Designing a nanobody against a RelE/ParE family toxin

The target is a type II toxin-antitoxin system RelE/ParE family toxin from Rhodobacterales.

Target sequence: MAEWRLTAGSRADLRDIWAYSYDQWGEARASSYLSELEERFERLARLPFRDWGDIRPGLRSSRAERHVVFWQFDAEGVPAIAAILHERMNFLDHLKQRMGPTPE

Starting nanobody, numbered sequentially along the chain: QVQLVESGGGLVQAGGSLRLSCAASGFTLSDYRVAWYRQAPGKEREWVAAISSIIGTTKYADSVKGRFTISRDNAKNTVYLQMNSLKPEDTAVYYCYVPDLDGYWGQGTQVTVSA

Folding the sequences together gives this model.
């Protein structure tokens, strides 16, 4: 059984991280970095987290290398990853865009 | 319409080989993680192998390392499981699984390895 899931948004984030990393460091290092991220995804339920319940009930964030993974347990108790943002990004702006059908 | 169809199962003697196929339609398979699981009678489903989205990094369960190879053909939108040096304990229904499509499972294909 899968221990974690991506959403359409976080799949796009992972693709963007791949493209950026490939451009900066080449294929071998970019591939290693993505593998490191996925290993962290497998442990989300056990990693330290920050509570983002004010944005969406149950939303958490956990660090994964140079990125921060925003996730929550789905109805089946599986970590569902909503966003993967670089540590230097403005999280509130990006989360607001992802978390609702109506812009702020 | 999303579909995920396994094929290539059958009866084979120990030491033999089979190649399973997992063909996808309605979505681009290389954008998703794909895994093979298997379930023997009376046992729980167990993970066998996986191929990552985008870059195609492969991982294997210890019980199949060196004997099984997962691969992807993007032109055919298909993931394969090449199974070599088969043993009777490899007998199971083999399932293709895409966790990021809301946990989508294929129908399964039977592999039976006779002594």
């Amino acid at each position: 059984m899968a221990e974690w899931r991506l959403t359409a948004g976080s799949r796009a984030d992972l693709r963007d991280i791949w493209a950026y990393s490939y451009d900066q460091w080449g294929e071998a290092r970019a591939s290693s970095y993505l593998s490191e991220l996925e290993e962290r995804f497998e442990r989300l339920a056990r990693l330290p987290f920050r509570d983002w319940g004010d944005i969406r009930p149950g939303l958490r964030s956990s660090r994964a290398e140079r990125h921060v993974v925003f996730w929550q347990f789905d109805a089946e108790g599986v970590p569902a990853i909503a966003a993967i943002l670089h540590e230097r990004m403005n999280f509130l702006d990006h989360l607001k865009q992802r978390m609702g059908p109506t812009p702020e | 319409q999303v579909q995920l169809v396994e094929s290539g199962g059958g009866l084979v003697q120990a030491g033999g080989s089979l190649r399973l196929s997992c063909a996808a339609s309605g979505f681009t398979l290389s954008d998703y993680r794909v895994a093979w699981y298997r379930q023997a009678p009376g046992k729980e489903r167990e993970w066998v192998a996986a191929i990552s989205s985008i870059i195609g990094t492969t991982k294997y369960a210890d019980s199949v390392k060196g004997r099984f190879t997962i691969s992807r053909d993007n032109a055919k939108n298909t993931v394969y499981l090449q199974m070599n040096s088969l043993k009777p304990e490899d007998t199971a229904v083999y399932y293709c699984y895409v966790p990021d499509l809301d946990g989508y499972w294929g129908q399964g294909t039977q592999v039976t390895v006779s002594a």

All structures and outcomes here are computed from predicted models of the interface, and none is measured.

1. What happens when the nanobody takes R33K in CDR1 and I54W in CDR2? The starting design has no reliable placement on the target, so neither original residue has known contacts. The mutant is a poorer predicted binder. It keeps a positive charge and adds a large aromatic ring, but its placement is also uncertain, leaving no contacts to explain the result.

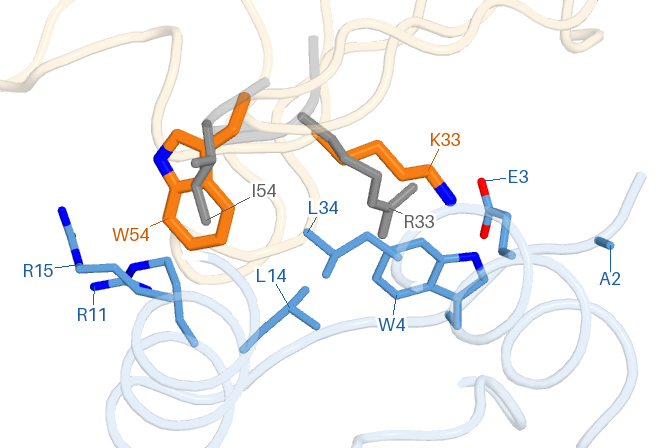
R33K and I54W near target W4, R11, L14 and R15, with old side chains gray, new ones orange and target residues blue. These views use one predicted model apiece and draw its polar contacts as dashes; the text goes by what most predictions agree on, which may be fewer bonds.

2. How does G103L fare in CDR3 of the starting design? The glycine has no established partner. This substitution is predicted to diminish binding. Leucine restricts the backbone more than glycine does, but with no settled pose the cause stays open.

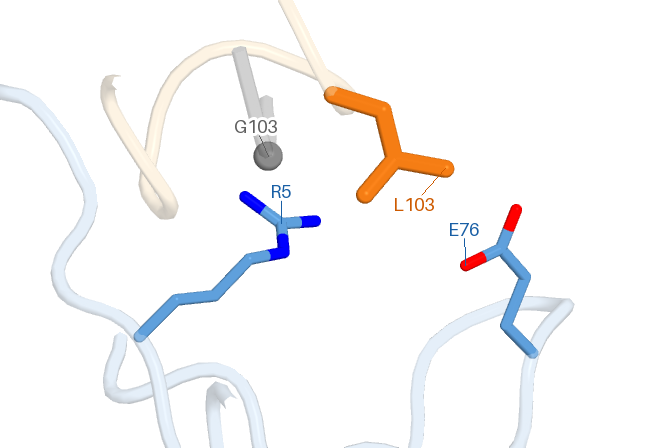
G103L with target R5 and E76.

3. What about P99Q with D100E, at two CDR3 positions whose contacts are unknown? The pair makes a poorer predicted binder. Removing a proline ring and lengthening an acid yields no dependable pose, and their effects cannot be separated.

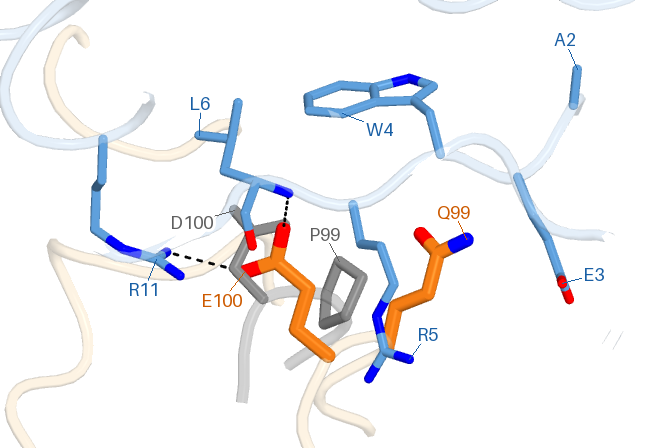
P99Q and D100E with target residues A2 through L6 and R11.

4. Suppose Y32R in CDR1 accompanies K59G in CDR2, again without known contacts. What follows? Together they are predicted to diminish binding. A positive charge has in effect moved between loops, and the model still cannot place the nanobody with confidence.

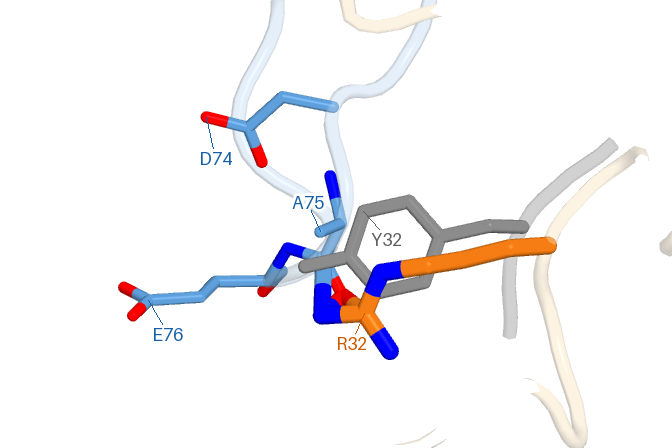
Y32R near target D74, A75 and E76, with the old binder laid onto the new pose.

5. How do Y32S and I54L compare with the starting residues, whose partners are undefined? This mutant is a poorer predicted binder. It trades a ring for a small polar group and reshapes a hydrophobic side chain, but no trustworthy interface emerges to show which matters.

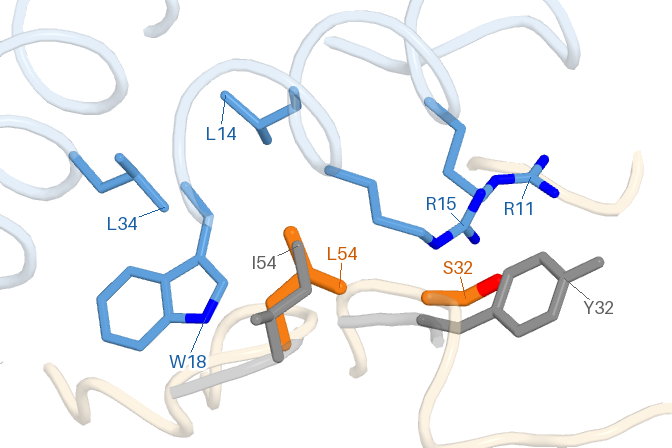
Y32S and I54L with target R11, L14, R15, W18 and L34.

6. What if Y32S is paired with R33I, changing two CDR1 neighbors with no assigned contacts? The combination is predicted to diminish binding. The loop loses a ring and a charge, and its position on the target remains unresolved.

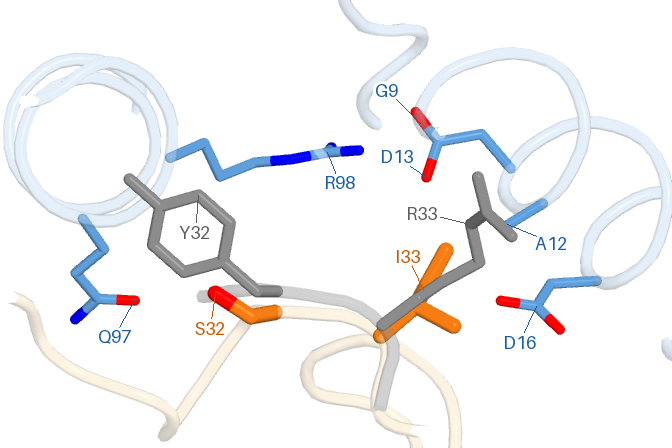
Y32S and R33I near target A12, D13, D16, Q97 and R98, with the old binder laid onto the new pose.

7. Where do D31K in CDR1 and I55F in CDR2 lead? Neither original side chain has a known partner. The result is a poorer predicted binder. Reversing a charge and adding a ring gives no credible pose from which to read a reason.

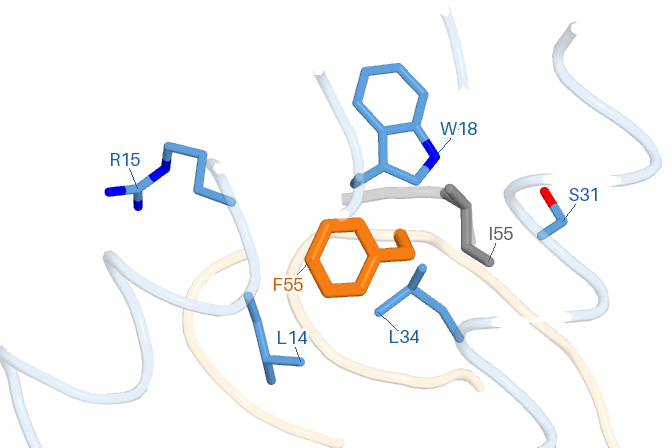
I55F with target L14, R15, W18, S31 and L34.

8. What is the effect of Y32E with G103Y, whose original residues likewise lack defined contacts? These substitutions are predicted to diminish binding, and the placement stays uncertain. All the mutants replacing Y32 have fared worse, but each carries a second change, so the tyrosine's own role is untested.

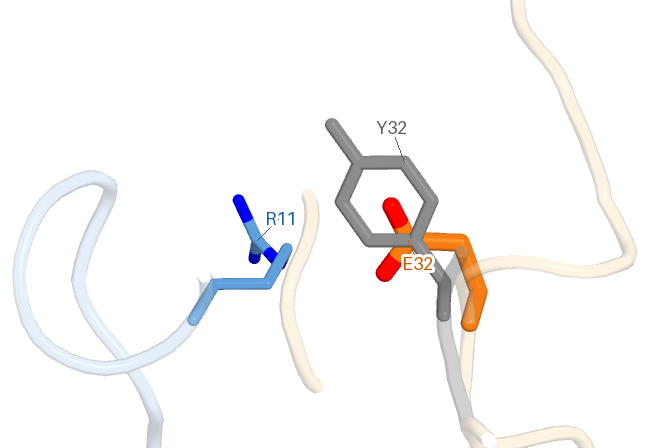
Y32E with target R11.

9. How does the nanobody respond to R33V and D100F, at two charged positions with no established partners? It becomes a poorer predicted binder. Exchanging both charges for hydrophobic groups produces no reliable interface to interpret.

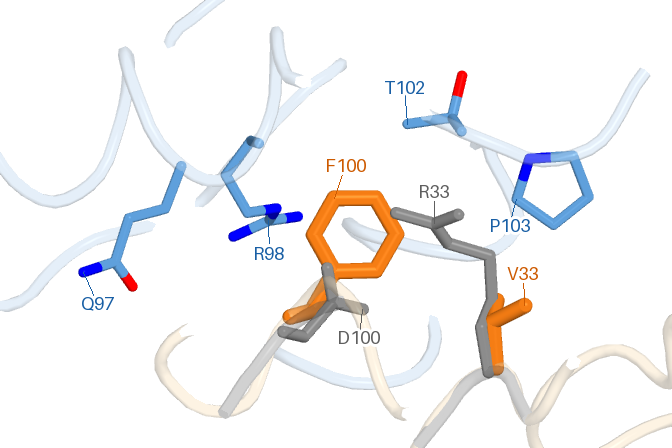
R33V and D100F near target Q97, R98, T102 and P103, with the old binder laid onto the new pose.

10. What does T57R do in CDR2, where the starting threonine has no known contacts? It is predicted to boost binding greatly, and the mutant becomes the best design so far. The nanobody now has a defined pose. Its R57 forms salt bridges with target E38, E39 and E42, and both packs against and hydrogen-bonds to target S35. These residues lie close together along a helix. A long, positively charged side chain can reach this acidic cluster where a short, neutral threonine cannot, which probably anchors the complex.

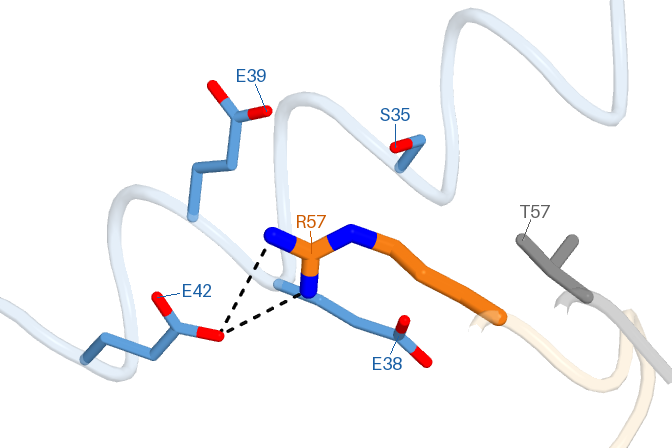
T57R with target S35, E38, E39 and E42.

11. With R57 in place, what comes of S30I in CDR1 and D102P in CDR3? Nanobody S30 has no consistent contact, and D102 only grazes target R5. The mutant is a better predicted binder, and both substitutions are carried forward. Neither new residue touches the target steadily here, so contacts do not explain the gain. Proline may stiffen CDR3, but neither change can be credited alone.

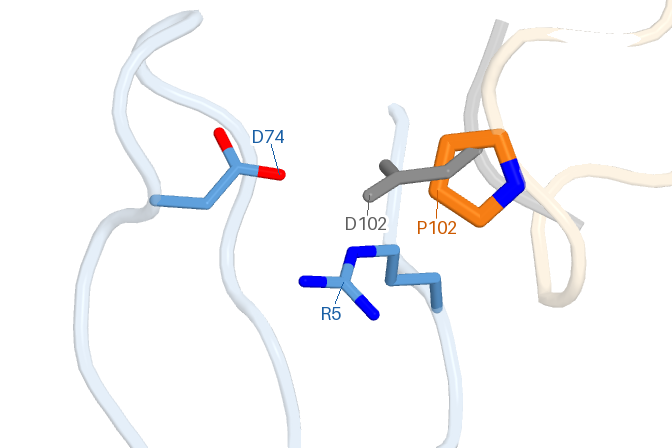
D102P with target R5 and D74.

12. What follows from adding G56D to the best design so far? This CDR2 glycine, between I55 and R57, makes no lasting contact with the target. The substitution is predicted to boost binding and is kept. Aspartate makes no lasting contact either, so any explanation is indirect. It might limit the flexibility of the loop that presents R57.

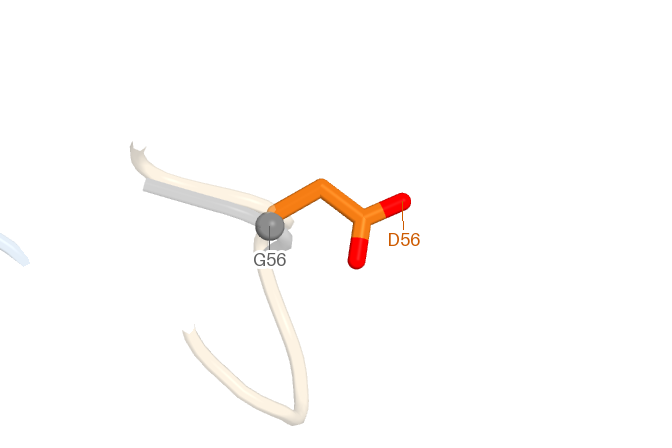
G56D, with no target residue close enough to be drawn.

13. How does D100Q affect the design that now carries S30I, G56D, T57R and D102P? In CDR3, D100 forms a salt bridge with target R11, packs against target L6 and hydrogen-bonds to its backbone. The mutant is a much poorer predicted binder and is set aside. The model can no longer place it reliably. Glutamine can hydrogen-bond, but it is longer and neutral, so it probably cannot serve both R11 and the L6 backbone. The earlier mutant containing D100E also fared worse despite keeping the charge, although it had another substitution and lacked R57.

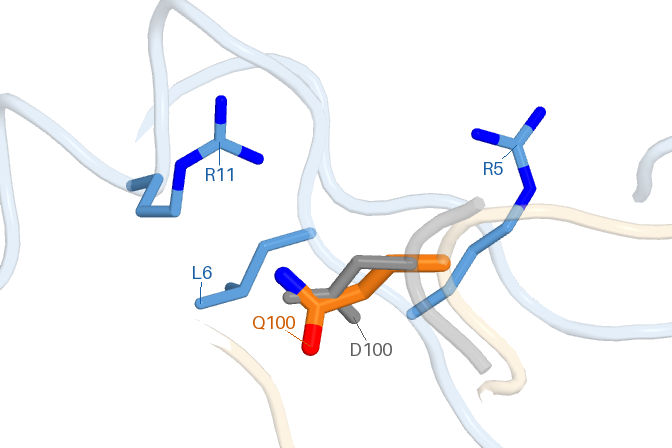
D100Q with target R5, L6 and R11.

14. What happens with P99F in the best design so far? This CDR3 proline lightly brushes E3, W4 and R5 in the target's N-terminal loop. The substitution is predicted to diminish binding and is dropped. F99 packs against target M1, and nanobody D100 gains packing with target R5. However, framework Y37 loses its hydrogen bond to target E3, and nanobody P102 no longer rests against R5, as it does once G56D is present. Replacing the proline seems to shift the fit along this loop, costing more than the new packing returns.

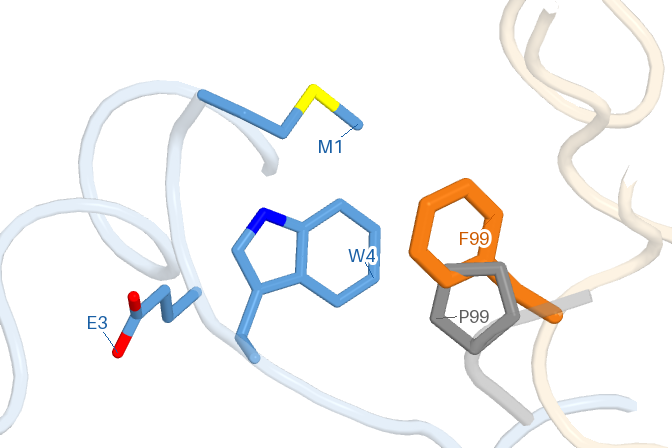
P99F with target M1, E3 and W4.

15. And P99V, which puts a smaller hydrophobic residue in place of the same lightly touching proline? It gives a poorer predicted binder, so proline stays. V99 only skims target A2, W4 and R5. Nanobody S52 gains a hydrogen bond to target E38, but the hydrogen bonds from Y37 to target E3 and from R57 to target S35 disappear, as does framework W47's packing on target M1. Both large and small replacements disturb contacts elsewhere, suggesting that proline matters through the shape it gives CDR3.

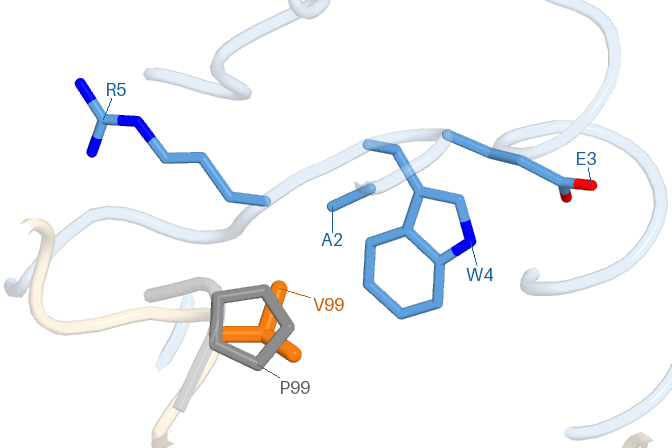
P99V with target A2, E3, W4 and R5.

16. What does P102G do to the best design so far, in which P102 packs against target R5? It is predicted to diminish binding and is not kept. Glycine hardly reaches R5. Nanobody Y32 gains a hydrogen bond to target R11, but D100 loses its salt bridge to that arginine and Y37 its hydrogen bond to target E3. Proline probably supplies both a packing surface and rigidity that keeps D100 aligned, consistent with the earlier gain when it replaced aspartate alongside S30I.

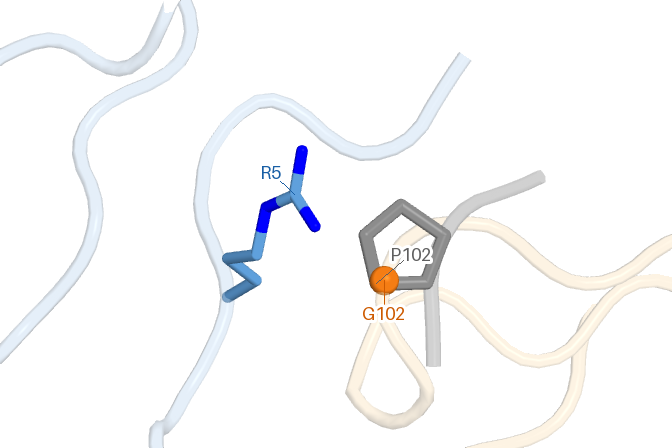
P102G with target R5.

The best design overall is mutant 12, carrying S30I, G56D, T57R and D102P. It is a far better predicted binder than the start, with a modelled interface of moderate confidence.

Final sequence: QVQLVESGGGLVQAGGSLRLSCAASGFTLIDYRVAWYRQAPGKEREWVAAISSIIDRTKYADSVKGRFTISRDNAKNTVYLQMNSLKPEDTAVYYCYVPDLPGYWGQGTQVTVSA

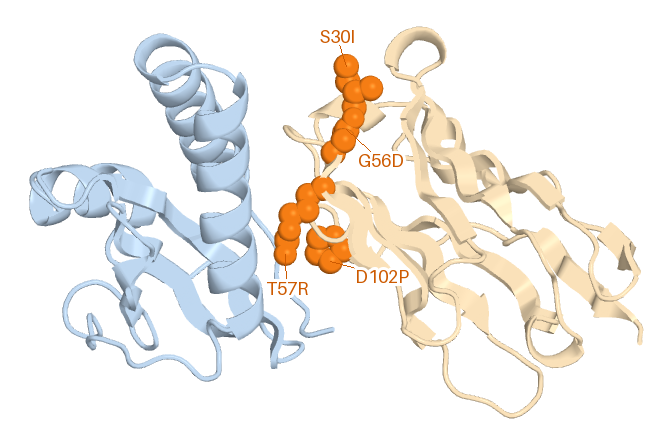
The whole final complex, with the target pale blue, the binder pale orange and side chains that differ from the start as orange spheres.

For this target, the predictions favor two charged anchors, each supported by a single substitution. Nanobody R57 supplies a long, positive side chain for target E38, E39 and E42, while D100 supplies a short acid for target R11 and the L6 backbone.

The model also places hydrophobic I54 and I55 of the nanobody on the helical surface around target L14, W18 and L34. Nanobody D31 pairs with target R15, K59 pairs with E42, and Y32 packs on R11. Along the target's N-terminal loop, nanobody R33 hydrogen-bonds to the W4 backbone and packs on W4, Y37 hydrogen-bonds to E3, and W47 packs on M1. None of these nanobody positions was changed alone, so their preferences are less certain.

The predictions also favor prolines at nanobody positions 99 and 102, probably to hold CDR3 in shape, and aspartate over glycine at 56. They argue against neutralizing D100, loosening CDR3, or adding hydrophobic packing at the expense of existing hydrogen bonds and salt bridges.